The target was a low molecular weight phosphatase family protein from Gammaproteobacteria.

Target sequence: MKKVLFLCTGNYYRSRMAEEYFNHLCQEANLDYHADSRGISQSLEGNGNVGNIAHEVVEILKAIAVTCHSQNRKPISVSPQDFVEYDHIIALDRTEHLPMLNENFAAFADRVHYLNVGDVHVEPVYVAVVKLVKQIDSLFHNLNAGDKAF

Starting minibinder sequence: MSEKDRKFARIRFARLVAYFLGVEISQEQARAFFSRLKAAERESGKISFEDLRRILRDSGIDPDDIKDPEEMDSSELGEEFLREFLAFLDDIDN

Co-folded model of the target and the binder:
């Protein structure tokens, strides 16, 4: 079984949706991959996020018939060990996450691939979610065809 | 993309569009909605929010449940929304 790691800043919204959606696609196609998600920020307490997961993630996943399996887990910060355990590491917004990874995880930054899905202060949820679904579909298609992820 | 993957992508796209317009739709409604979206795009080359609401209404969705454009962001943001959906619509078929 190969493993994919999705990264956003807080592991509350974008990377949680990517994790659940990718795993759903894997289950539908019987692709032997598993995704997890982490936050690049090392300070997940007191960041204004309430509860385990953004409410919108749960509602959107329900609307597209994707079961949300992670509702009861809190956001988790990425650790150095995570960068060596996963076959593919994907950060959801290059503009935001490349500087963060270079600052705090420079030794691993060359292993990370980037999407362009912005947080709520960068673009509206409806734009971000459409972009996320499209880019995860593309990643899944490549992996399912036996191609490189990127 | 396999034909099975394309079929599921069409259903998810239709459901996602409907969700942001304020309604949840069934798999059967999603297929009809997507098919009508493609037909409308082919005829005019573009799709407005009024087109989306009309097509949902024609699919049997209660017009009172569908979001008004005034409840969306500004017209500029609304155009960005439609641009991303139209691009996604084209990608699914190719």
């Amino acid at each position: 079984m190969k493993k994919v790691l999705f990264l956003c800043t807080g592991n509350y919204y974008r990377s949680r949706m990517a994790e659940e959606y990718f795993n759903h696609l894997c289950q539908e196609a019987n692709l032997d991959y598993h995704a997890d998600s982490r936050g690049i920020s090392q300070s997940l307490e007191g960041n204004g996020n309430v509860g385990n997961i953004a409410h919108e993630v749960v509602e959107i996943l329900k609307a597209i018939a994707v079961t949300c399996h992670s509702q009861n887990r809190k956001p988790i910060s990425v650790s150095p060990q995570d960068f060596v355990e996963y076959d593919h590491i994907i950060a959801l917004d290059r503009t935001e996450h490349l500087p963060m990874l270079n600052e705090n995880f420079a030794a691993f930054a060359d292993r990370v691939h980037y999407l362009n899905v912005g947080d709520v202060h960068v673009e509206p949820v409806y734009v971000a979610v459409v972009k996320l679904v499209k880019q995860i579909d593309s990643l899944f298609h490549n992996l399912n065809a036996g191609d490189k992820a990127f | 993309m396999s034909e099975k993957d394309r079929k599921f992508a069409r259903i998810r796209f239709a459901r996602l569009v409907a969700y942001f317009l304020g309604v949840e739709i069934s798999q059967e409604q999603a297929r009809a909605f997507f098919s009508r979206l493609k037909a409308a795009e082919r005829e005019s080359g573009k799709i407005s929010f009024e087109d989306l609401r009309r097509i949902l209404r024609d699919s049997g969705i209660d017009p009172d449940d569908i979001k008004d454009p005034e409840e969306m962001d500004s017209s500029e943001l609304g155009e960005e929304f439609l641009r991303e959906f139209l691009a996604f619509l084209d990608d699914i078929d190719n």

All structures here were modeled, and every effect on binding is a prediction, not a measurement.

Trial 1 made the substitution Arg15His in the binder's first helix, where the arginine lay against target Ala63 and Ile64. Carrying it, the binder was predicted to attach far less firmly than the starting design. No reliable bound arrangement emerged. Histidine is shorter, stiffer and mostly uncharged, so it probably could not reproduce the way arginine draped over this end of a target helix. The starting design remained the reference, the best design so far.

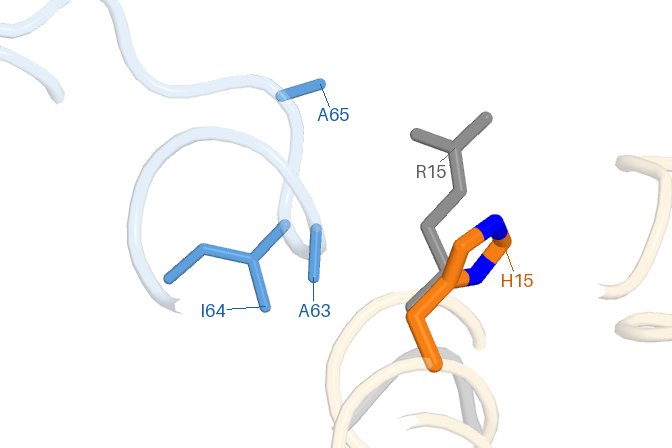
Arg15His beside target Ala63, Ile64 and Ala65, with the old side chain in gray, the new one in orange and target residues in blue. The close-ups each come from a single predicted structure, whose polar contacts are dashed; the description keeps to bonds found in a majority of the models.

Trial 2 tested Arg12Trp, one turn back along the same helix. Binder Arg12 rested on target Tyr21, hydrogen-bonded to it and formed a salt bridge with target Glu28. With tryptophan, the modeled binder held the target much less firmly, and the substitution was discarded. Its placement on the target became uncertain. A bulky neutral ring cannot pair with a carboxylate as arginine does, and it may also have fitted poorly beside Tyr21.

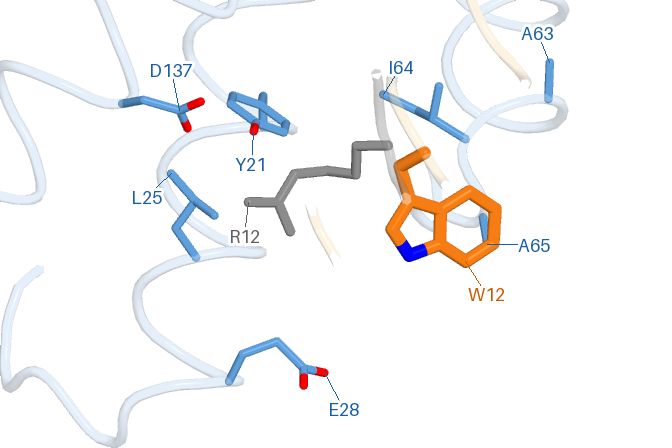
Arg12Trp with target Tyr21, Leu25, Glu28, Ile64 and Asp137 among the surrounding residues.

Trial 3 combined Phe8Val+Arg15Lys. Binder Phe8 leaned on target Glu28, while Arg15 covered target Ala63 and Ile64. Were the binder to take on both, the predicted result would be essentially no change in binding, so the reference stood. Val8 had no lasting contact and Lys15 only grazed Ala63, but binder Arg12 now reached Ile64, among other small shifts. Phe8 thus seemed dispensable, and lysine may have served where histidine had not because it remained long, flexible and positive.

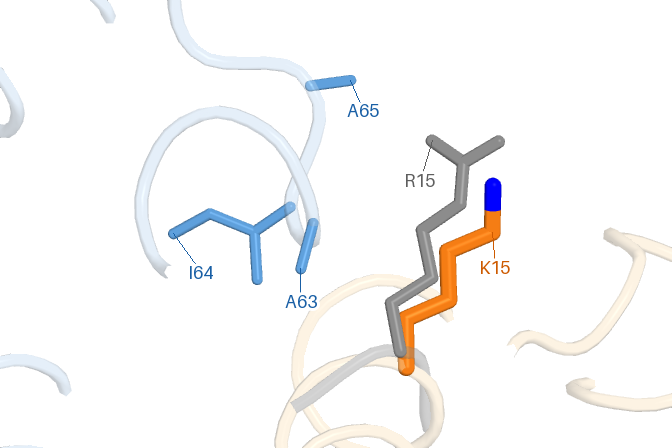
Arg15Lys next to target Ala63, Ile64 and Ala65.

Trial 4 introduced Leu16Gln+Glu84Pro. Binder Leu16 sat among target Ile64, Val129 and Val130, and Glu84, in the fifth helix, brushed target Val127, Val130 and Lys131. In this variant, predicted recognition of the target was far poorer, and the pair was dropped. The complex had no well-defined geometry. Glutamine put a polar amide into a hydrophobic patch, and proline tends to break a helix; either could have been responsible.

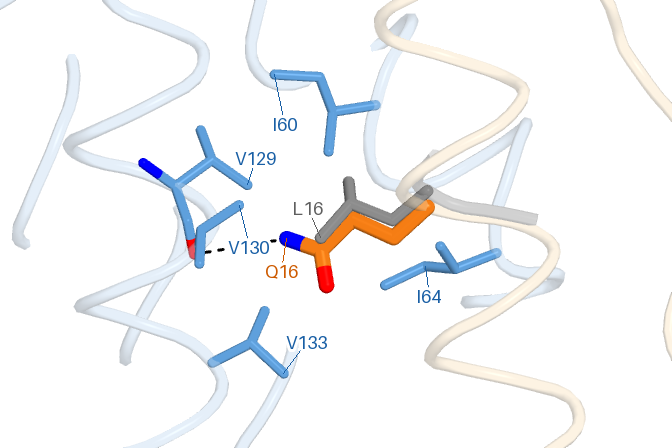
Leu16Gln amid target Ile60, Ile64, Val129, Val130 and Val133.

Trial 5 reversed adjacent charges in the fifth helix with Glu79Lys+Glu80Arg. Binder Glu79 had no regular partner on the target, and Glu80 touched target Val127. The computation gave tighter binding, and the variant became the reference. Lys79 still made no persistent contact, whereas Arg80 settled against target Pro124 and binder Phe88 picked up target Lys131. Positive charge might have suited the neighborhood of target Glu123, although no salt bridge appeared and neither substitution could be credited alone.

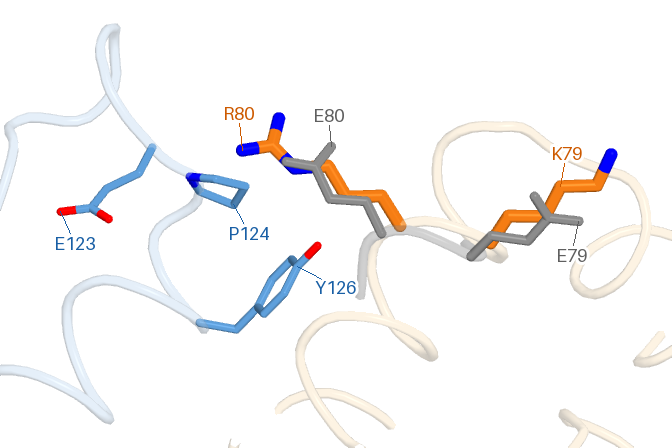
Glu79Lys+Glu80Arg near target Glu123, Pro124 and Tyr126, with the old binder superimposed on the new pose.

Trial 6 removed a hydroxyl through Tyr19Phe. In the first helix, binder Tyr19 lay across target Glu59, Ile60 and Ala63 and hydrogen-bonded to Glu59. Carrying phenylalanine, the binder was expected to attach less firmly, so tyrosine was retained. The ring kept the same neighbors but lost the hydrogen bond. The hydroxyl therefore seemed useful at this site, where a hydrophobic surface met an acidic side chain.

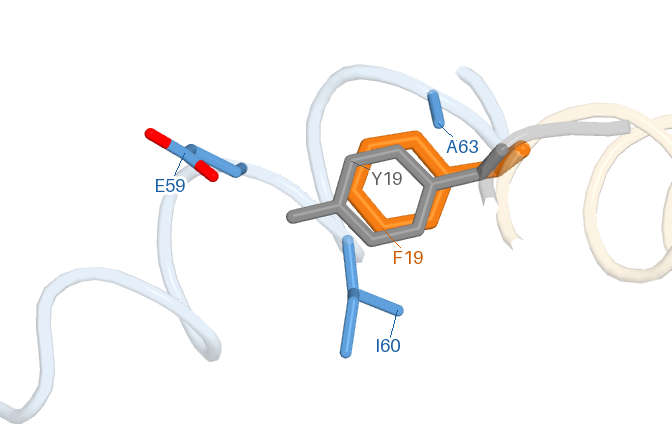
Tyr19Phe against target Glu59, Ile60 and Ala63.

Trial 7 paired Arg15Phe+Arg80Val. In the reference, binder Arg15 contacted target Ile64 and Arg80 contacted target Pro124. With both replaced, the binder was predicted to hold the target far less firmly, and the pair was set aside. The model could not place the binder with any certainty. The result agreed with a preference for a flexible cation over a ring at position 15, though the loss of Arg80 may also have contributed.

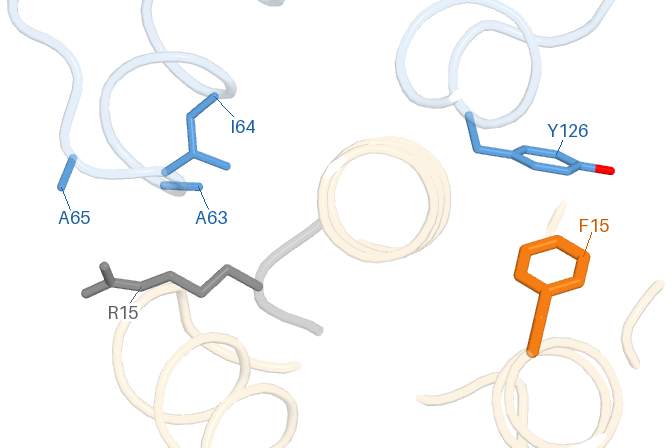
Arg15Phe near target Ala63, Ile64 and Ala65, with the variant superimposed on the earlier design's pose.

Trial 8 examined Asp5Gln near the beginning of the first helix, where the aspartate just reached target His141. Were the binder to adopt glutamine, its computed binding would be about the same; the reference was kept. Gln5 skimmed target Ala29, Phe140 and Asn144. The longer, neutral side chain apparently traded one marginal contact for others without finding a firm partner.

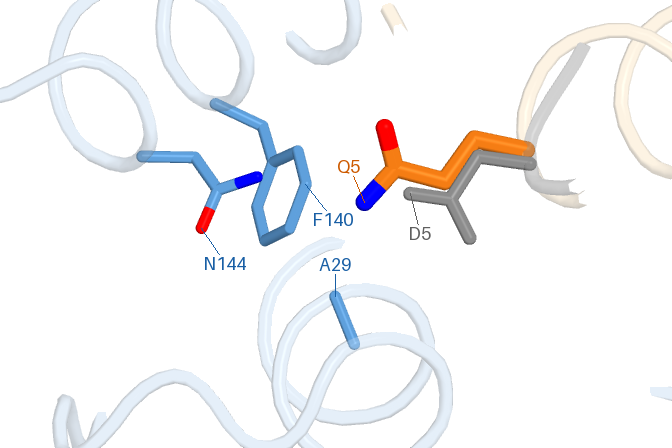
Asp5Gln near target Ala29, Phe140 and Asn144, with the old binder overlaid on the new pose.

Trial 9 joined Phe20Ala+Asp91Leu. Binder Phe20, in the first helix, nestled among target Ile60, Val125, Tyr126 and Val129, while Asp91, in the fifth, formed a salt bridge with target Lys134. In the resulting variant, modeled recognition was poorer, and it was not carried forward. Ala20 touched only Tyr126, and Leu91 scarcely met Lys134. An underfilled hydrophobic hollow and a missing ion pair were both plausible costs, and the trial could not separate them.

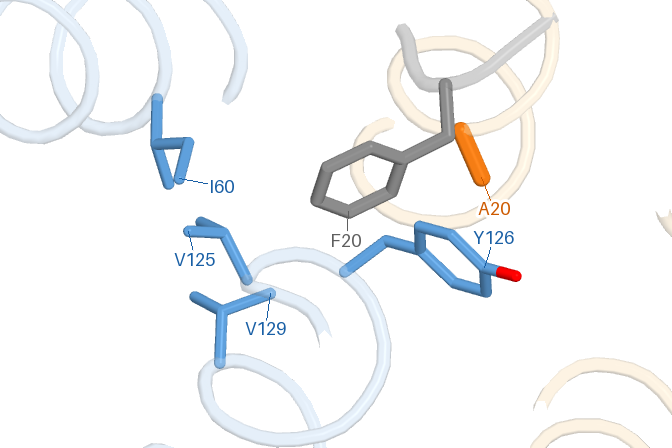
Phe20Ala among target Ile60, Val125, Tyr126 and Val129.

Trial 10 tested Arg12Ile. In this reference, binder Arg12 lay on target Tyr21 and hydrogen-bonded to it. Much weaker binding was computed, and arginine stayed. As with tryptophan, no dependable complex was obtained. That a large aromatic residue and a compact aliphatic one both fared so badly suggested that the site needed arginine's reach and polar, charged tip, which hydrophobic bulk could not replace.

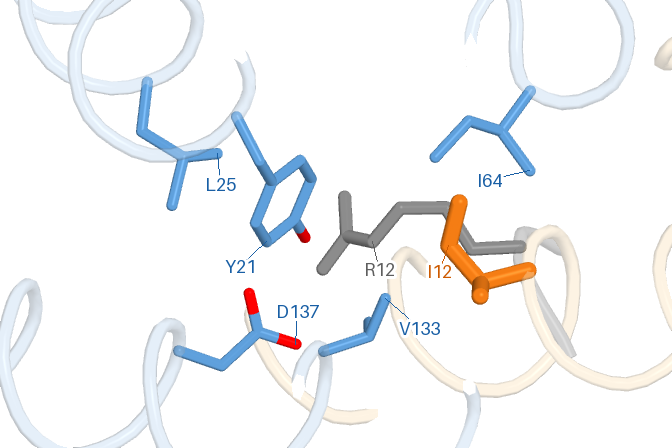
Arg12Ile near target Tyr21, Leu25, Ile64, Val133 and Asp137, with the variant overlaid on the earlier design's pose.

Trial 11 enlarged aromatic residues in both helices with Phe20Tyr+Phe81Trp. Binder Phe20 occupied the hollow of target Ile60, Val125, Tyr126 and Val129, and Phe81 also touched Tyr126. Carrying the pair, the binder was predicted to attach less firmly, leaving the reference unchanged. Both new rings contacted Tyr126, but Tyr20 had lost the aliphatic neighbors. The hollow may have been too snug and nonpolar for a hydroxyl, although Trp81 could have shared the blame.

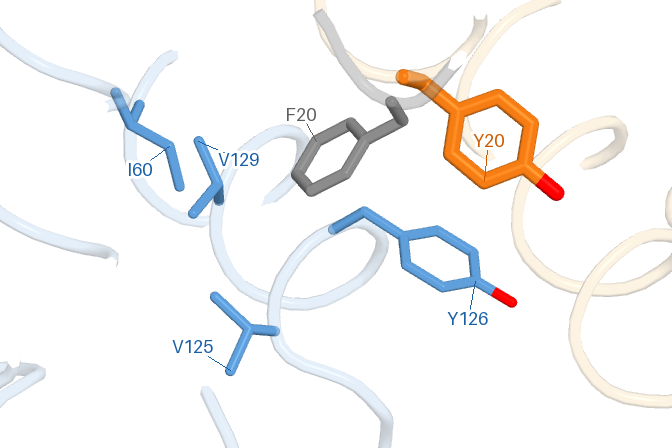
Phe20Tyr beside target Ile60, Val125, Tyr126 and Val129.

Trial 12 made Glu84Val in the fifth helix, where the glutamate now rested against target Tyr126 and Val127. With valine, the modeled binder held the target more firmly, and this became the reference. Val84 contacted Tyr126 and Val130, and neighboring binder Phe85 gained Tyr126. In the first helix, Phe8 met target Glu28 and Arg12 met target Ile64. A small hydrophobic side chain probably suited this nonpolar face better than a carboxylate, which is costly to shield from water.

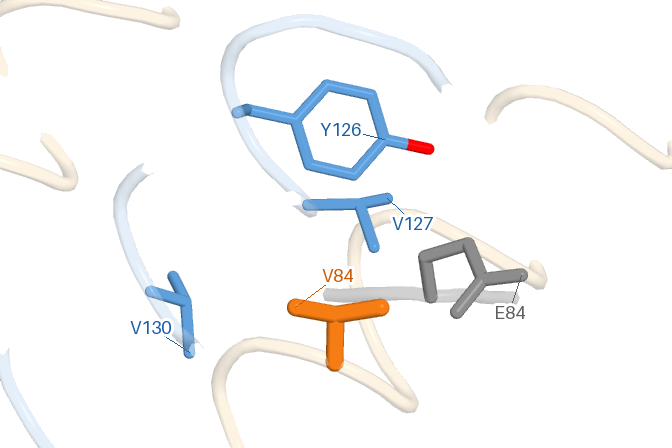
Glu84Val facing target Tyr126, Val127 and Val130.

Trial 13 tried Phe13Leu, at a first-helix position with no sustained target contact. Were the binder to take on leucine, the prediction was a large loss of binding, so phenylalanine remained. Leu13 did not engage the target either. Elsewhere, binder Phe8, Arg12 and Arg80 lost contacts while Leu16 and Leu77 gained some. These shifts did not clearly explain the result; Phe13 may have braced the binder's own fold.

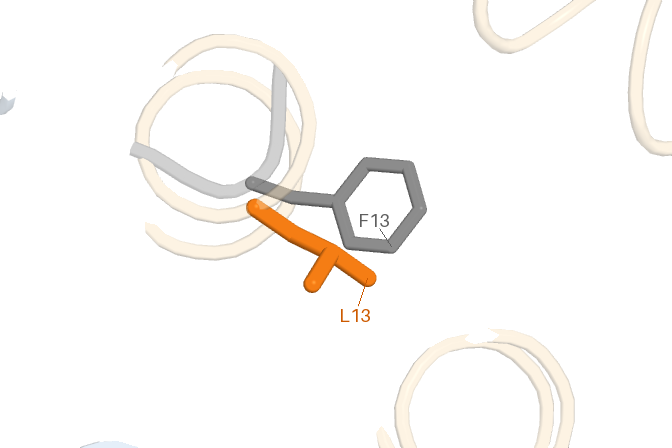
Phe13Leu, with no target residue near enough to be drawn.

Trial 14 lengthened an acidic side chain with Asp5Glu. Binder Asp5 lay against target His141. In the Asp5Glu variant, predicted recognition was better, and it took over as the reference. Glu5 hydrogen-bonded to His141 and touched both it and target Phe140, while binder Met1 left His141. Because the similarly long glutamine had brought no gain in an earlier reference, the benefit likely required the carboxylate as well as the added reach.

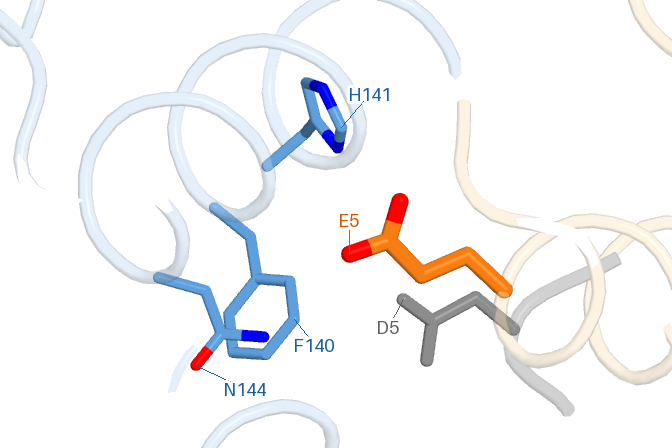
Asp5Glu alongside target Phe140, His141 and Asn144.

Trial 15 brought together Lys46Thr+Leu77Glu. Binder Lys46 lay in a loop without any consistent target contact, and Leu77, in the fifth helix, grazed target Tyr126. Binding was computed to be tighter, and both substitutions entered the reference. Thr46 remained out of contact, whereas Glu77 rested on Tyr126 and formed a hydrogen bond with it. That bond was the most evident explanation, though an indirect effect of Thr46 could not be excluded.

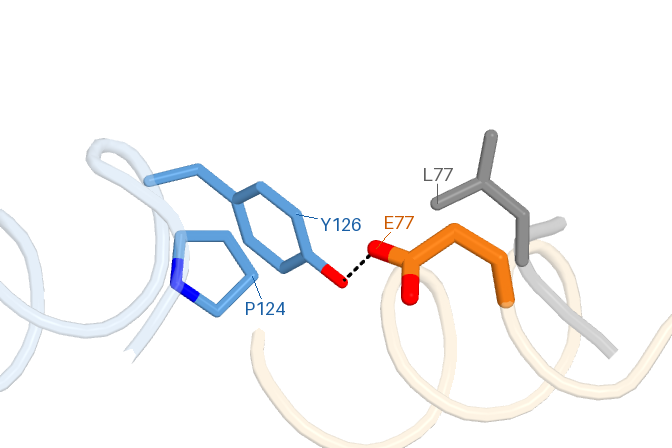
Leu77Glu close to target Pro124 and Tyr126.

Trial 16 combined Tyr19Phe+Phe81Ala. Binder Tyr19 covered target Glu59, Ile60 and Ala63, now without a steady hydrogen bond, and Phe81 abutted target Tyr126. Carrying both, the binder was expected to attach far less firmly, and the reference held. Phe19 and Ala81 kept those partners, but binder Arg80 lost target Pro124, Val84 lost Tyr126, and Phe8 lost target Glu28. Tyr19Phe alone had cost less in an earlier reference, so removing the ring at 81 probably added harm, perhaps by loosening the cluster around Tyr126.

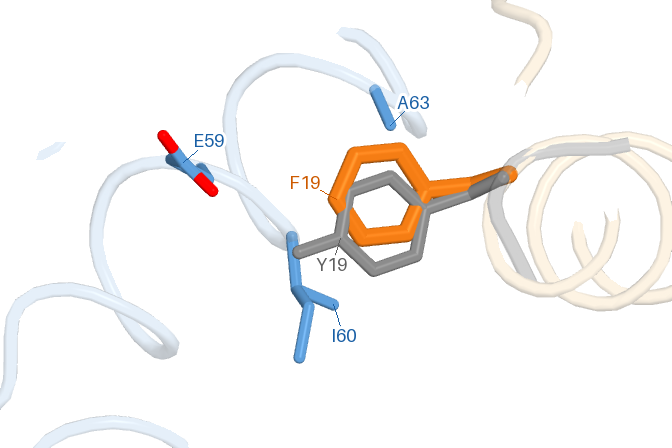
Tyr19Phe over target Glu59, Ile60 and Ala63.

The best design overall came from trial 15 and carried Asp5Glu+Lys46Thr+Leu77Glu+Glu79Lys+Glu80Arg+Glu84Val. It was predicted to bind far better than the starting design, through a confidently modeled interface.

Final sequence: MSEKERKFARIRFARLVAYFLGVEISQEQARAFFSRLKAAERESGTISFEDLRRILRDSGIDPDDIKDPEEMDSSEEGKRFLRVFLAFLDDIDN

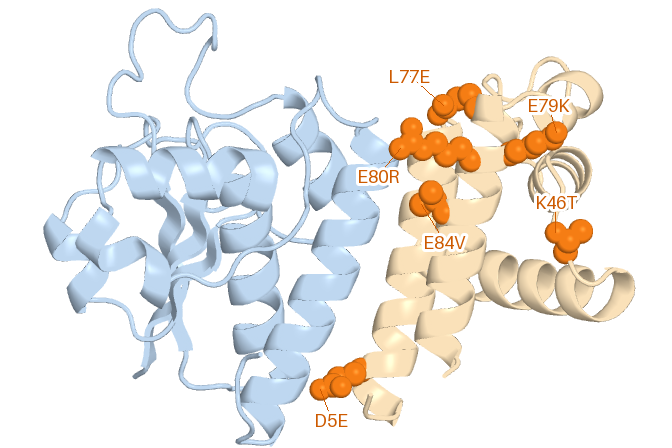
The whole final complex, with the target in pale blue, the binder in pale orange and side chains that differ from the start as orange spheres.

Against this target, the predictions favored two helices presenting a hydrophobic center with a polar rim. In the first, binder Leu16 and Phe20 covered the patch around target Ile60, Ile64, Val125 and Val129. In the fifth, binder Phe81, Val84, Phe85 and Phe88 followed the target helix from Tyr126 through Val130 to Lys134. Valine was preferred to glutamate at 84, and phenylalanine was best kept at 20 and 81, though alternatives at those two sites were tested only in pairs.

At the rim, the models favored binder Arg12 for target Tyr21 and Glu28, a long cation at 15 over target Ala63 and Ile64, Tyr19 beside target Glu59, and Glu5 for target His141. Binder Glu77 at target Tyr126 and Arg80 at target Pro124 each arrived in a favorable pair, and binder Asp91 kept its salt bridge to target Lys134. The predictions argued against hydrophobic replacements at 12, rings at 15, removal of the Tyr19 hydroxyl and, less directly, polar groups in the center or proline in the fifth helix. They also favored preserving binder Phe13, which mattered despite having no steady contact with the target.